Interviewer: The target is ribosomal protein L7Ae from Bacillaceae: MLTRGKVNGSTKKLTQMQLTCIWVSDNIIKVLPFILVTLEDMKMSYEKVAQAKSDIIIGTKQTLKAMKNGEVDEVITADDADQSMTFKVADMARQLNIPHTRVASMKELGNACGIDVGAATVAIKQ

The starting nanobody, numbered sequentially along its chain, is: QVQLQESGGGLVQAGGSLRLSCAASGNILSLYNNGWYRQAPGKEREFVAAINPGGKIDYADSVKGRFTISRDNAKNTVYLQMNSLKPEDTAVYYCASDGGAYWGQGTQVTVSS

This is the structural model for those sequences.
């Protein structure tokens, strides 16, 4: 699992928005490596959820229950969801040493699960 | 390596105010969800407040209108302004960063009647 803040040496094209940001502020150069790693982690997480098919659990309460039962390989939470619930998932994942990845959007996470609504929390089963 | 240091706890009379601070190193707080949890003796740890990169703020019902979470990006610090404090607010307060991936060691808040 990739840790936050680490940037691989592979060559990637920057988006038009990323190039514009480089010209705006003294702090952009310091922030850019974190932004690039975060975008790649989110892309991989959406793809992993989509590929897991029937081996996922959708929903915060069901995920917490499955984590307590040792049934979860990885959890994904959306940053725009109700933070009281997603922080609870994050804390349990940390205590149980379960990999936890954050994504920006409930809508995109729901799409990755193949559902018509957003998802705040998704677990990938063992 | 992310490290979080809470400060600002202490003893205060009911009705008083305190401001907690959580200074972070090793990350950029404004890129992630940051928040506060608390744990009173004999109770489970409970959510207090959180703020995401877009500025979305969530509060526990028990603190709405009394507590305010804020962030100072230049200092890489998250604050919890606690007003109208009650004895039931007595707890160890923990700061969390990066959506709950990192947690501080906590700061004691004691509210006397």
């Amino acid at each position: 699992m990739l840790t936050r803040g680490k940037v691989n040496g592979s060559t990637k094209k920057l988006t038009q928005m990323q190039l514009t940001c480089i010209w705006v502020s003294d702090n952009i150069i310091k922030v850019l490596p974190f932004i690039l790693v975060t975008l790649e982690d989110m892309k991989m997480s959406y793809e992993k959820v989509a590929q897991a098919k029937s081996d996922i659990i959708i929903g915060t309460k069901q995920t917490l229950k499955a984590m307590k039962n040792g049934e979860v390989d990885e959890v994904i939470t959306a940053d725009d969801a109700d933070q009281s619930m997603t922080f609870k998932v994050a804390d349990m994942a940390r205590q149980l040493n379960i990999p936890h990845t954050r994504v920006a959007s409930m809508k995109e996470l729901g799409n990755a699960c193949g559902i018509d609504v957003g998802a705040a929390t998704v677990a990938i089963k063992q | 390596q992310v490290q979080l240091q809470e400060s600002g706890g202490g003893l205060v009379q009911a009705g008083g105010s305190l401001r907690l601070s959580c200074a972070a190193s090793g990350n950029i707080l404004s890129l992630y969800n940051n928040g506060w949890y608390r744990q009173a003796p004999g109770k489970e740890r409970e959510f207090v407040a959180a703020i995401n990169p877009g500025g979305k703020i969530d509060y526990a019902d028990s603190v709405k209108g009394r507590f305010t979470i804020s962030r100072d990006n230049a200092k890489n610090t998250v604050y919890l302004q606690m007003n109208s404090l009650k004895p039931e607010d007595t707890a160890v307060y923990y700061c969390a960063s990066d959506g709950g991936a990192y947690w501080g060691q906590g700061t004691q808040v004691t509210v006397s009647s």

Designer: All structures and effects on binding here are computed, not measured.

Interviewer: Describe the change in predicted affinity resulting from A96S.

Designer: It falls sharply. A96, in the binder's CDR3, rests against F87 on a target helix, and with serine the model cannot place the binder reliably. A hydroxyl may be unwelcome beside that aromatic ring. The starting design remains the parent.

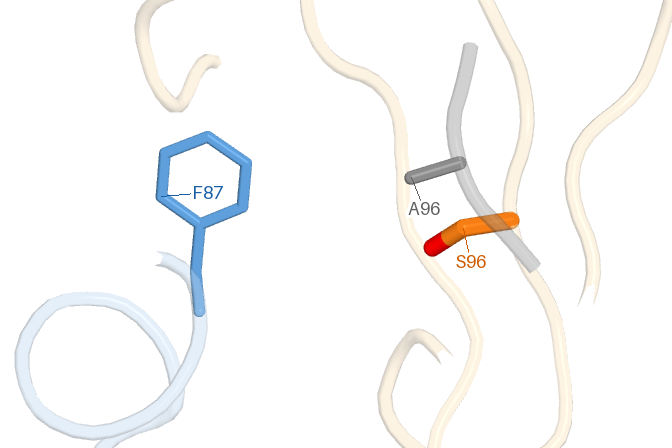
A96S near target F87, with the old side chain gray, the new one orange and target residues blue. Only one of the repeated predictions is pictured each time, with dashes for its possible hydrogen bonds; only those that persist from model to model count as bonds in the text.

Interviewer: If we make D98S and G99I in CDR3, do we lose affinity?

Designer: Yes, predicted affinity falls. Both residues originally only graze the target. S98 now hydrogen-bonds to target R102, and I99 fills in against T86, F87, A90, H100 and R102. But binder N33 and A96 lose target F87, and W103 loses target D91, so the new contacts may come at the expense of existing ones.

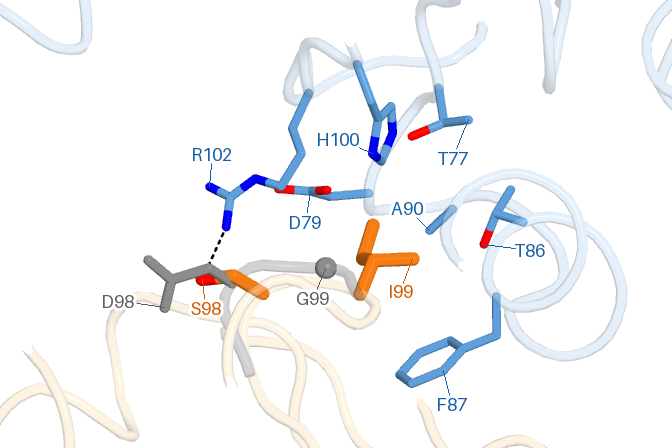
D98S and G99I with target T86, F87, A90, H100 and R102.

Interviewer: Does D98G alone improve binding?

Designer: No, predicted binding is much worse. Either residue only brushes target R102, though binder A96 slips off target F87. The contacts hardly explain so large a drop; perhaps glycine leaves CDR3 too flexible.

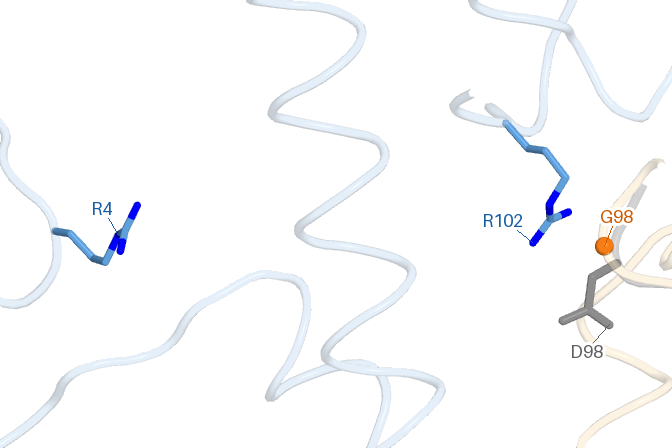
D98G with target R4 and R102.

Interviewer: What happens to binding in the mutant with A50T and A96V?

Designer: It likely goes far down, and no dependable pose emerges. In the parent, both alanines touch target F87, and A50, in CDR2, also contacts Q83 through packing and a backbone hydrogen bond. Branched side chains may crowd this patch, though either replacement could be responsible.

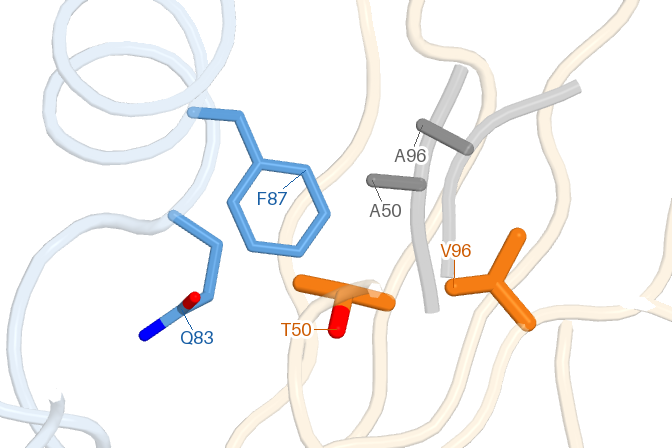
A50T and A96V with target Q83 and F87.

Interviewer: How does predicted affinity change with I28V in CDR1?

Designer: It holds about steady. I28 lies against target V31 and F34, whereas the shorter valine makes no lasting contact, and binder L31 also leaves F34. These hydrophobic contacts seem dispensable, but without a gain the parent stays.

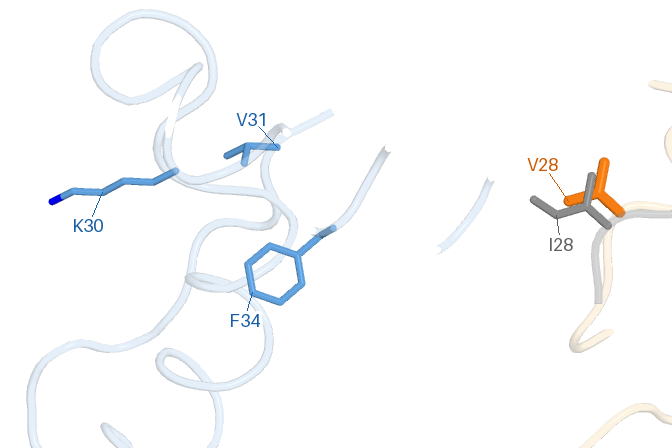
I28V with target K30, V31 and F34.

Interviewer: Do N33S in CDR1 and G100P in CDR3 cost affinity?

Designer: Yes, it is predicted to fall. Serine keeps the asparagine's contacts with target Q83 and F87 but loses the hydrogen bond to D79's backbone. Proline gives up the glycine's light touch on the target helix. Binder D98 gains a salt bridge to target R102, apparently too little compensation, as binder I28 and W103 also shed contacts.

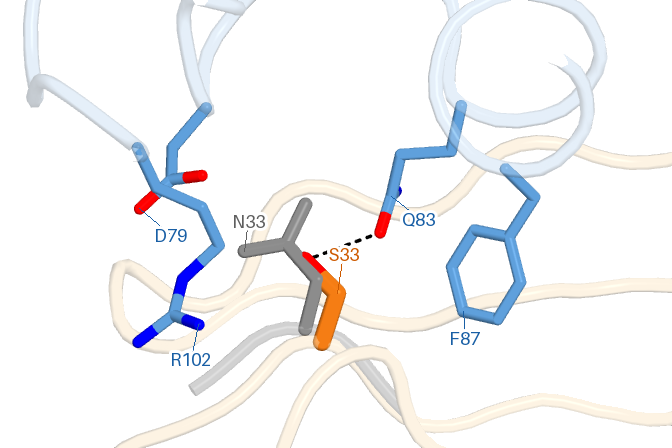
N33S with target D79, Q83, F87 and R102.

Interviewer: Does pairing N33S with G35W, also in CDR1, improve binding?

Designer: Yes, in the prediction. G35 scarcely reaches target F87, while tryptophan spreads across T86, F87 and A90, and S33 hydrogen-bonds to D79. The binder's framework joins in, with R45 settling against target D91 and Q95, and F47 against F87, although Y32 and A50 lose contacts. Covering the hydrophobic helix face plausibly helps, but neither replacement is isolated. This mutant becomes the parent.

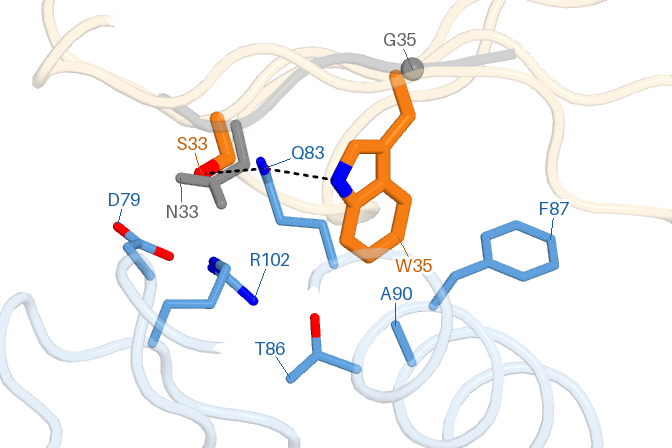
N33S and G35W with target D79, Q83, T86, F87 and A90.

Interviewer: What happens to binding with W35G and G100V?

Designer: It likely drops steeply. Position 35 loses its hold on the helix. Valine, replacing a glycine that only skims target R94, reaches F87 and A90, but the binder shifts and S33 loses its bond to target D79. Covering that patch from CDR3 appears to be no substitute for the tryptophan.

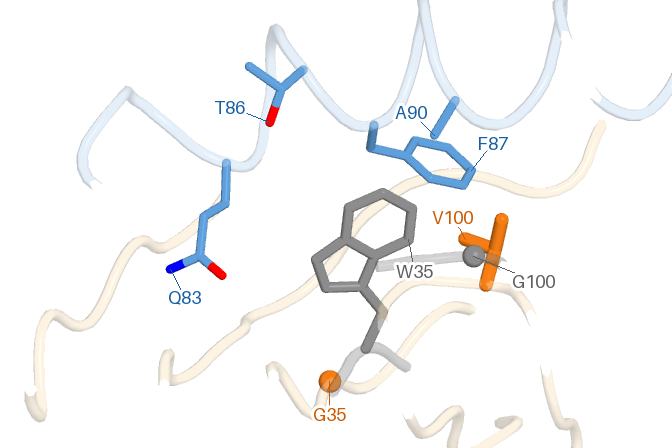
W35G and G100V with target Q83, T86, F87 and A90.

Interviewer: Describe the predicted effect of L31Q in CDR1 and D58S in CDR2.

Designer: Affinity is expected to fall sharply. Glutamine abandons the leucine's packing on target F34 and I35. D58, despite the nearby negative charge of target D82, hydrogen-bonds to both the backbone and side chain of Q83; serine only skims that region. The pose moves, and binder S33 and W35 lose contacts too. Losing the Q83 bonds is one plausible cause.

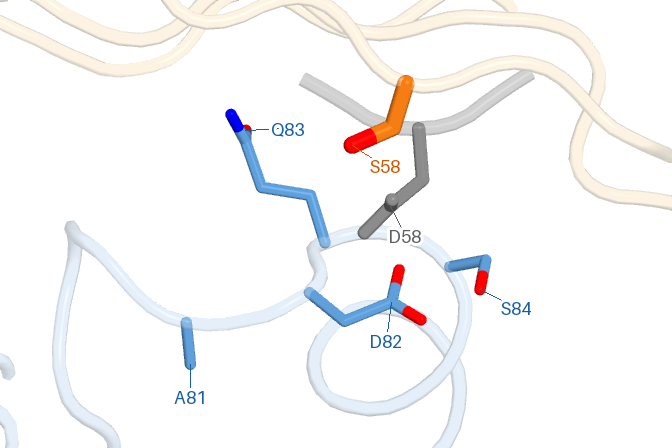
D58S with target A81, D82, Q83 and S84.

Interviewer: If we make G99W and G100Q, do we lose affinity?

Designer: Yes, the model expects a loss. The glycines sit lightly against target A90, R94, H100 and R102. W99 merely grazes D41, Q100 finds no stable partner, and binder W35 loses target T86. The extra bulk seems to buy nothing.

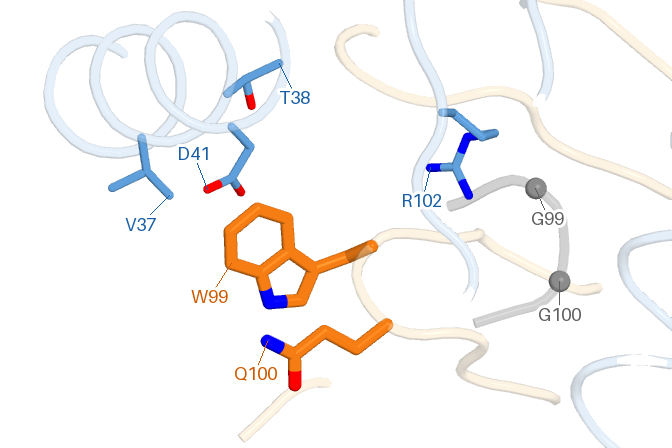
G99W and G100Q with target V37, T38, D41 and R102, the old binder laid onto the new pose.

Interviewer: Do N52K and D58F in CDR2 improve binding?

Designer: No, predicted binding is far worse, with no trustworthy pose. In the parent, N52 hydrogen-bonds to the backbone of target D79, and D58 to Q83. Lysine might seem suited to this acidic stretch, but the pair removes two short polar side chains that probably position the loop.

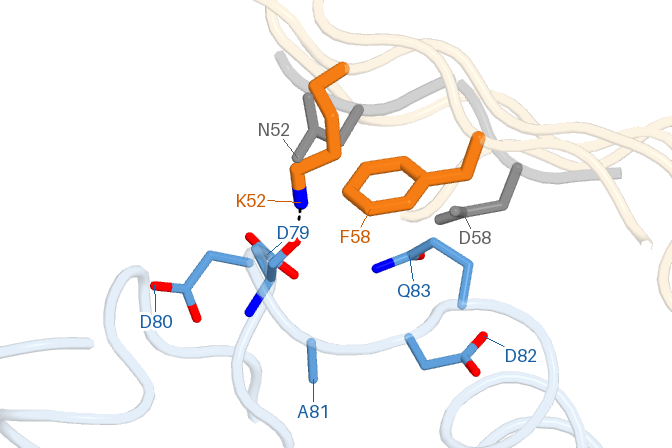
N52K and D58F with target D79, D80, A81, D82 and Q83.

Interviewer: What happens to binding in the N34D mutant?

Designer: It likely goes up. Neither residue at this CDR1 position contacts the target steadily, but the pose shifts. Binder L29 now meets target F34, L31 meets T38 and Y32 meets D79, while I28 and L31 leave V31 and I35. The benefit looks indirect, perhaps through loop shape. This is the new parent.

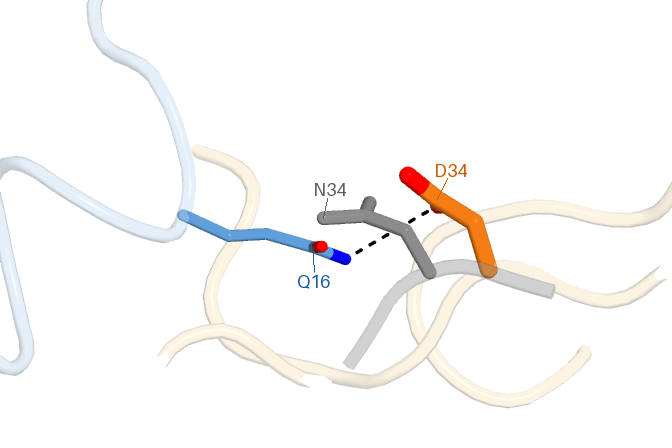
N34D with target Q16.

Interviewer: Describe the change in predicted affinity from Y32E in CDR1.

Designer: It falls. Y32 nestles against target M42, D79, R102 and V103 and hydrogen-bonds to R102's backbone. Glutamate forms a salt bridge with R102 and contacts K13, but the binder moves and S33 loses its bonds to target D79. Charge pairing apparently cannot replace the ring's broad packing.

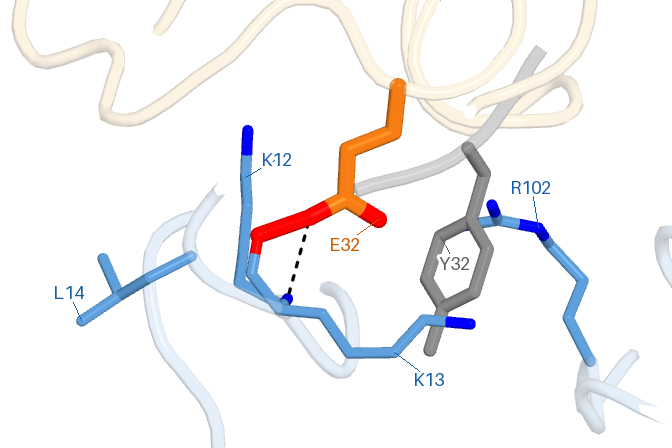
Y32E with target K12, K13, L14 and R102, the old binder laid onto the new pose.

Interviewer: And do we lose affinity with Y32W?

Designer: No, predicted affinity is about the same. Tryptophan keeps target D79, R102 and V103 and adds T38 and A104, though it loses M42, and neither it nor binder D98 retains a hydrogen bond with R102. That suggests an aromatic ring matters more than the hydroxyl. The parent keeps tyrosine.

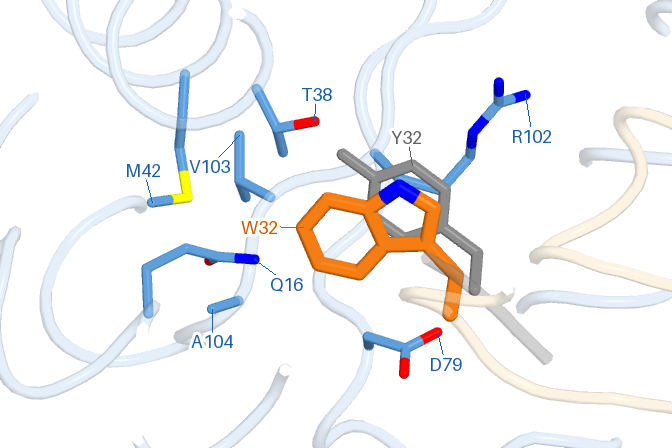
Y32W with target T38, M42, D79, R102, V103 and A104.

Interviewer: Do L31R and A50G improve binding?

Designer: Yes, they are predicted to. Arginine only brushes target T38 and D79, where leucine leans on T38. Glycine trades the alanine's packing on target Q83 for a backbone hydrogen bond, and as the pose shifts, binder I51 adds another, while D98 loses its bond to target R102. Removing the methyl may let CDR2 approach more closely, though the arginine's share is unknown. Both replacements carry forward.

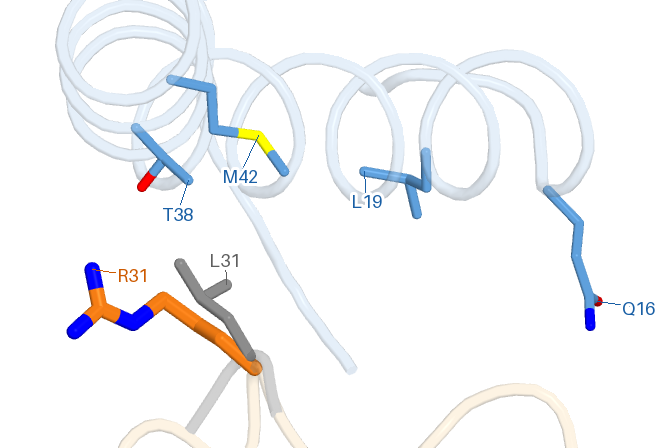
L31R with target Q16, L19, T38 and M42.

Interviewer: What happens to binding with Y32M and D58I?

Designer: It likely goes far down, and the model finds no convincing pose. The pair removes both the ring lying on target D79, R102 and V103 and the carboxylate bonded to Q83. Neither hydrophobic substitute can reproduce the parent's side-chain hydrogen bonds, and either loss could matter.

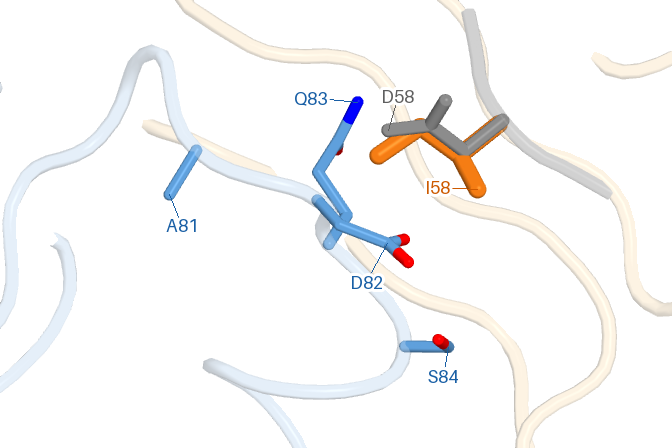
D58I with target A81, D82, Q83 and S84, the mutant laid onto the earlier design's pose.

Interviewer: How does predicted affinity respond to W35V and D98Y?

Designer: It falls sharply. Valine touches target Q83 and F87 but leaves T86 and A90, and tyrosine swaps a faint contact with R102 for one with H100. Binder K56 gains a salt bridge to target D82, and D58 bonds to S84, yet Y32 loses much of its grip. Reduced helix coverage may contribute, although replacing D98 could also hurt.

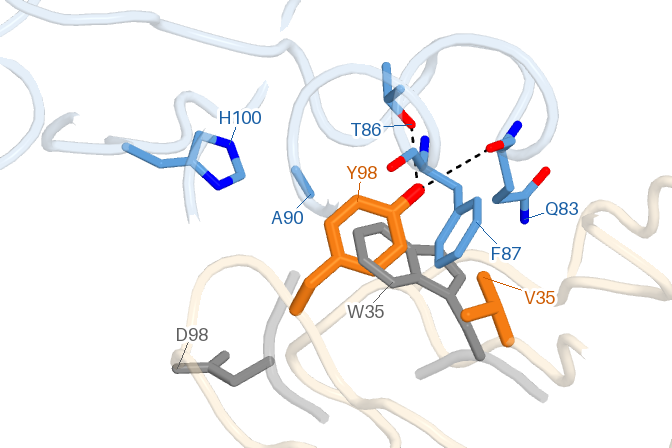
W35V and D98Y with target Q83, T86, F87, A90 and H100.

Interviewer: Which design comes out best overall?

Designer: The one carrying L31R, N33S, N34D, G35W and A50G, which has a confidently modelled interface and is predicted to bind far better than the start: QVQLQESGGGLVQAGGSLRLSCAASGNILSRYSDWWYRQAPGKEREFVAGINPGGKIDYADSVKGRFTISRDNAKNTVYLQMNSLKPEDTAVYYCASDGGAYWGQGTQVTVSS

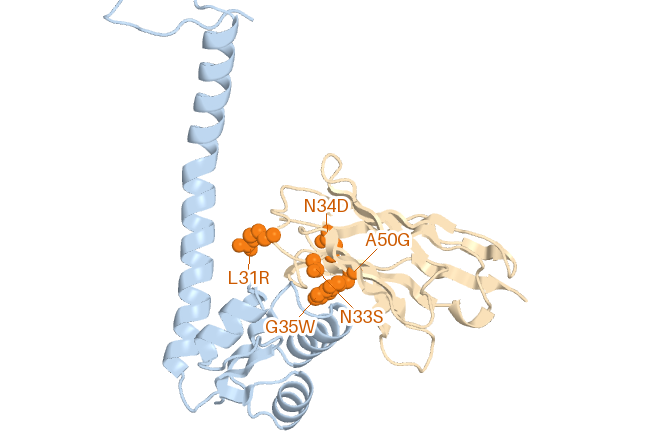
The whole final complex, target pale blue and binder pale orange, with side chains that differ from the start as orange spheres.

Interviewer: What does this target want from a binder?

Designer: The predictions favor aromatic cover for the helix around target F87, supplied by binder W35, Y37, F47 and W103, with R45 pairing with target D91. Target D79 and Q83 suit short polar side chains and a close backbone approach, as at binder S33, G50, N52 and D58. Binder position 32 suits tyrosine or tryptophan against target R102 and V103, and aspartate is favored at 34 despite making no steady contact.

They argue against enlarging binder A96 or replacing D98 with glycine. Mutants that shrink W35, replace D58 or add bulk at 99 or 100 also fare worse, although each carries a second replacement. Above all, the predictions disfavor gaining a salt bridge or extra packing at the cost of the contacts around target D79, Q83 and F87.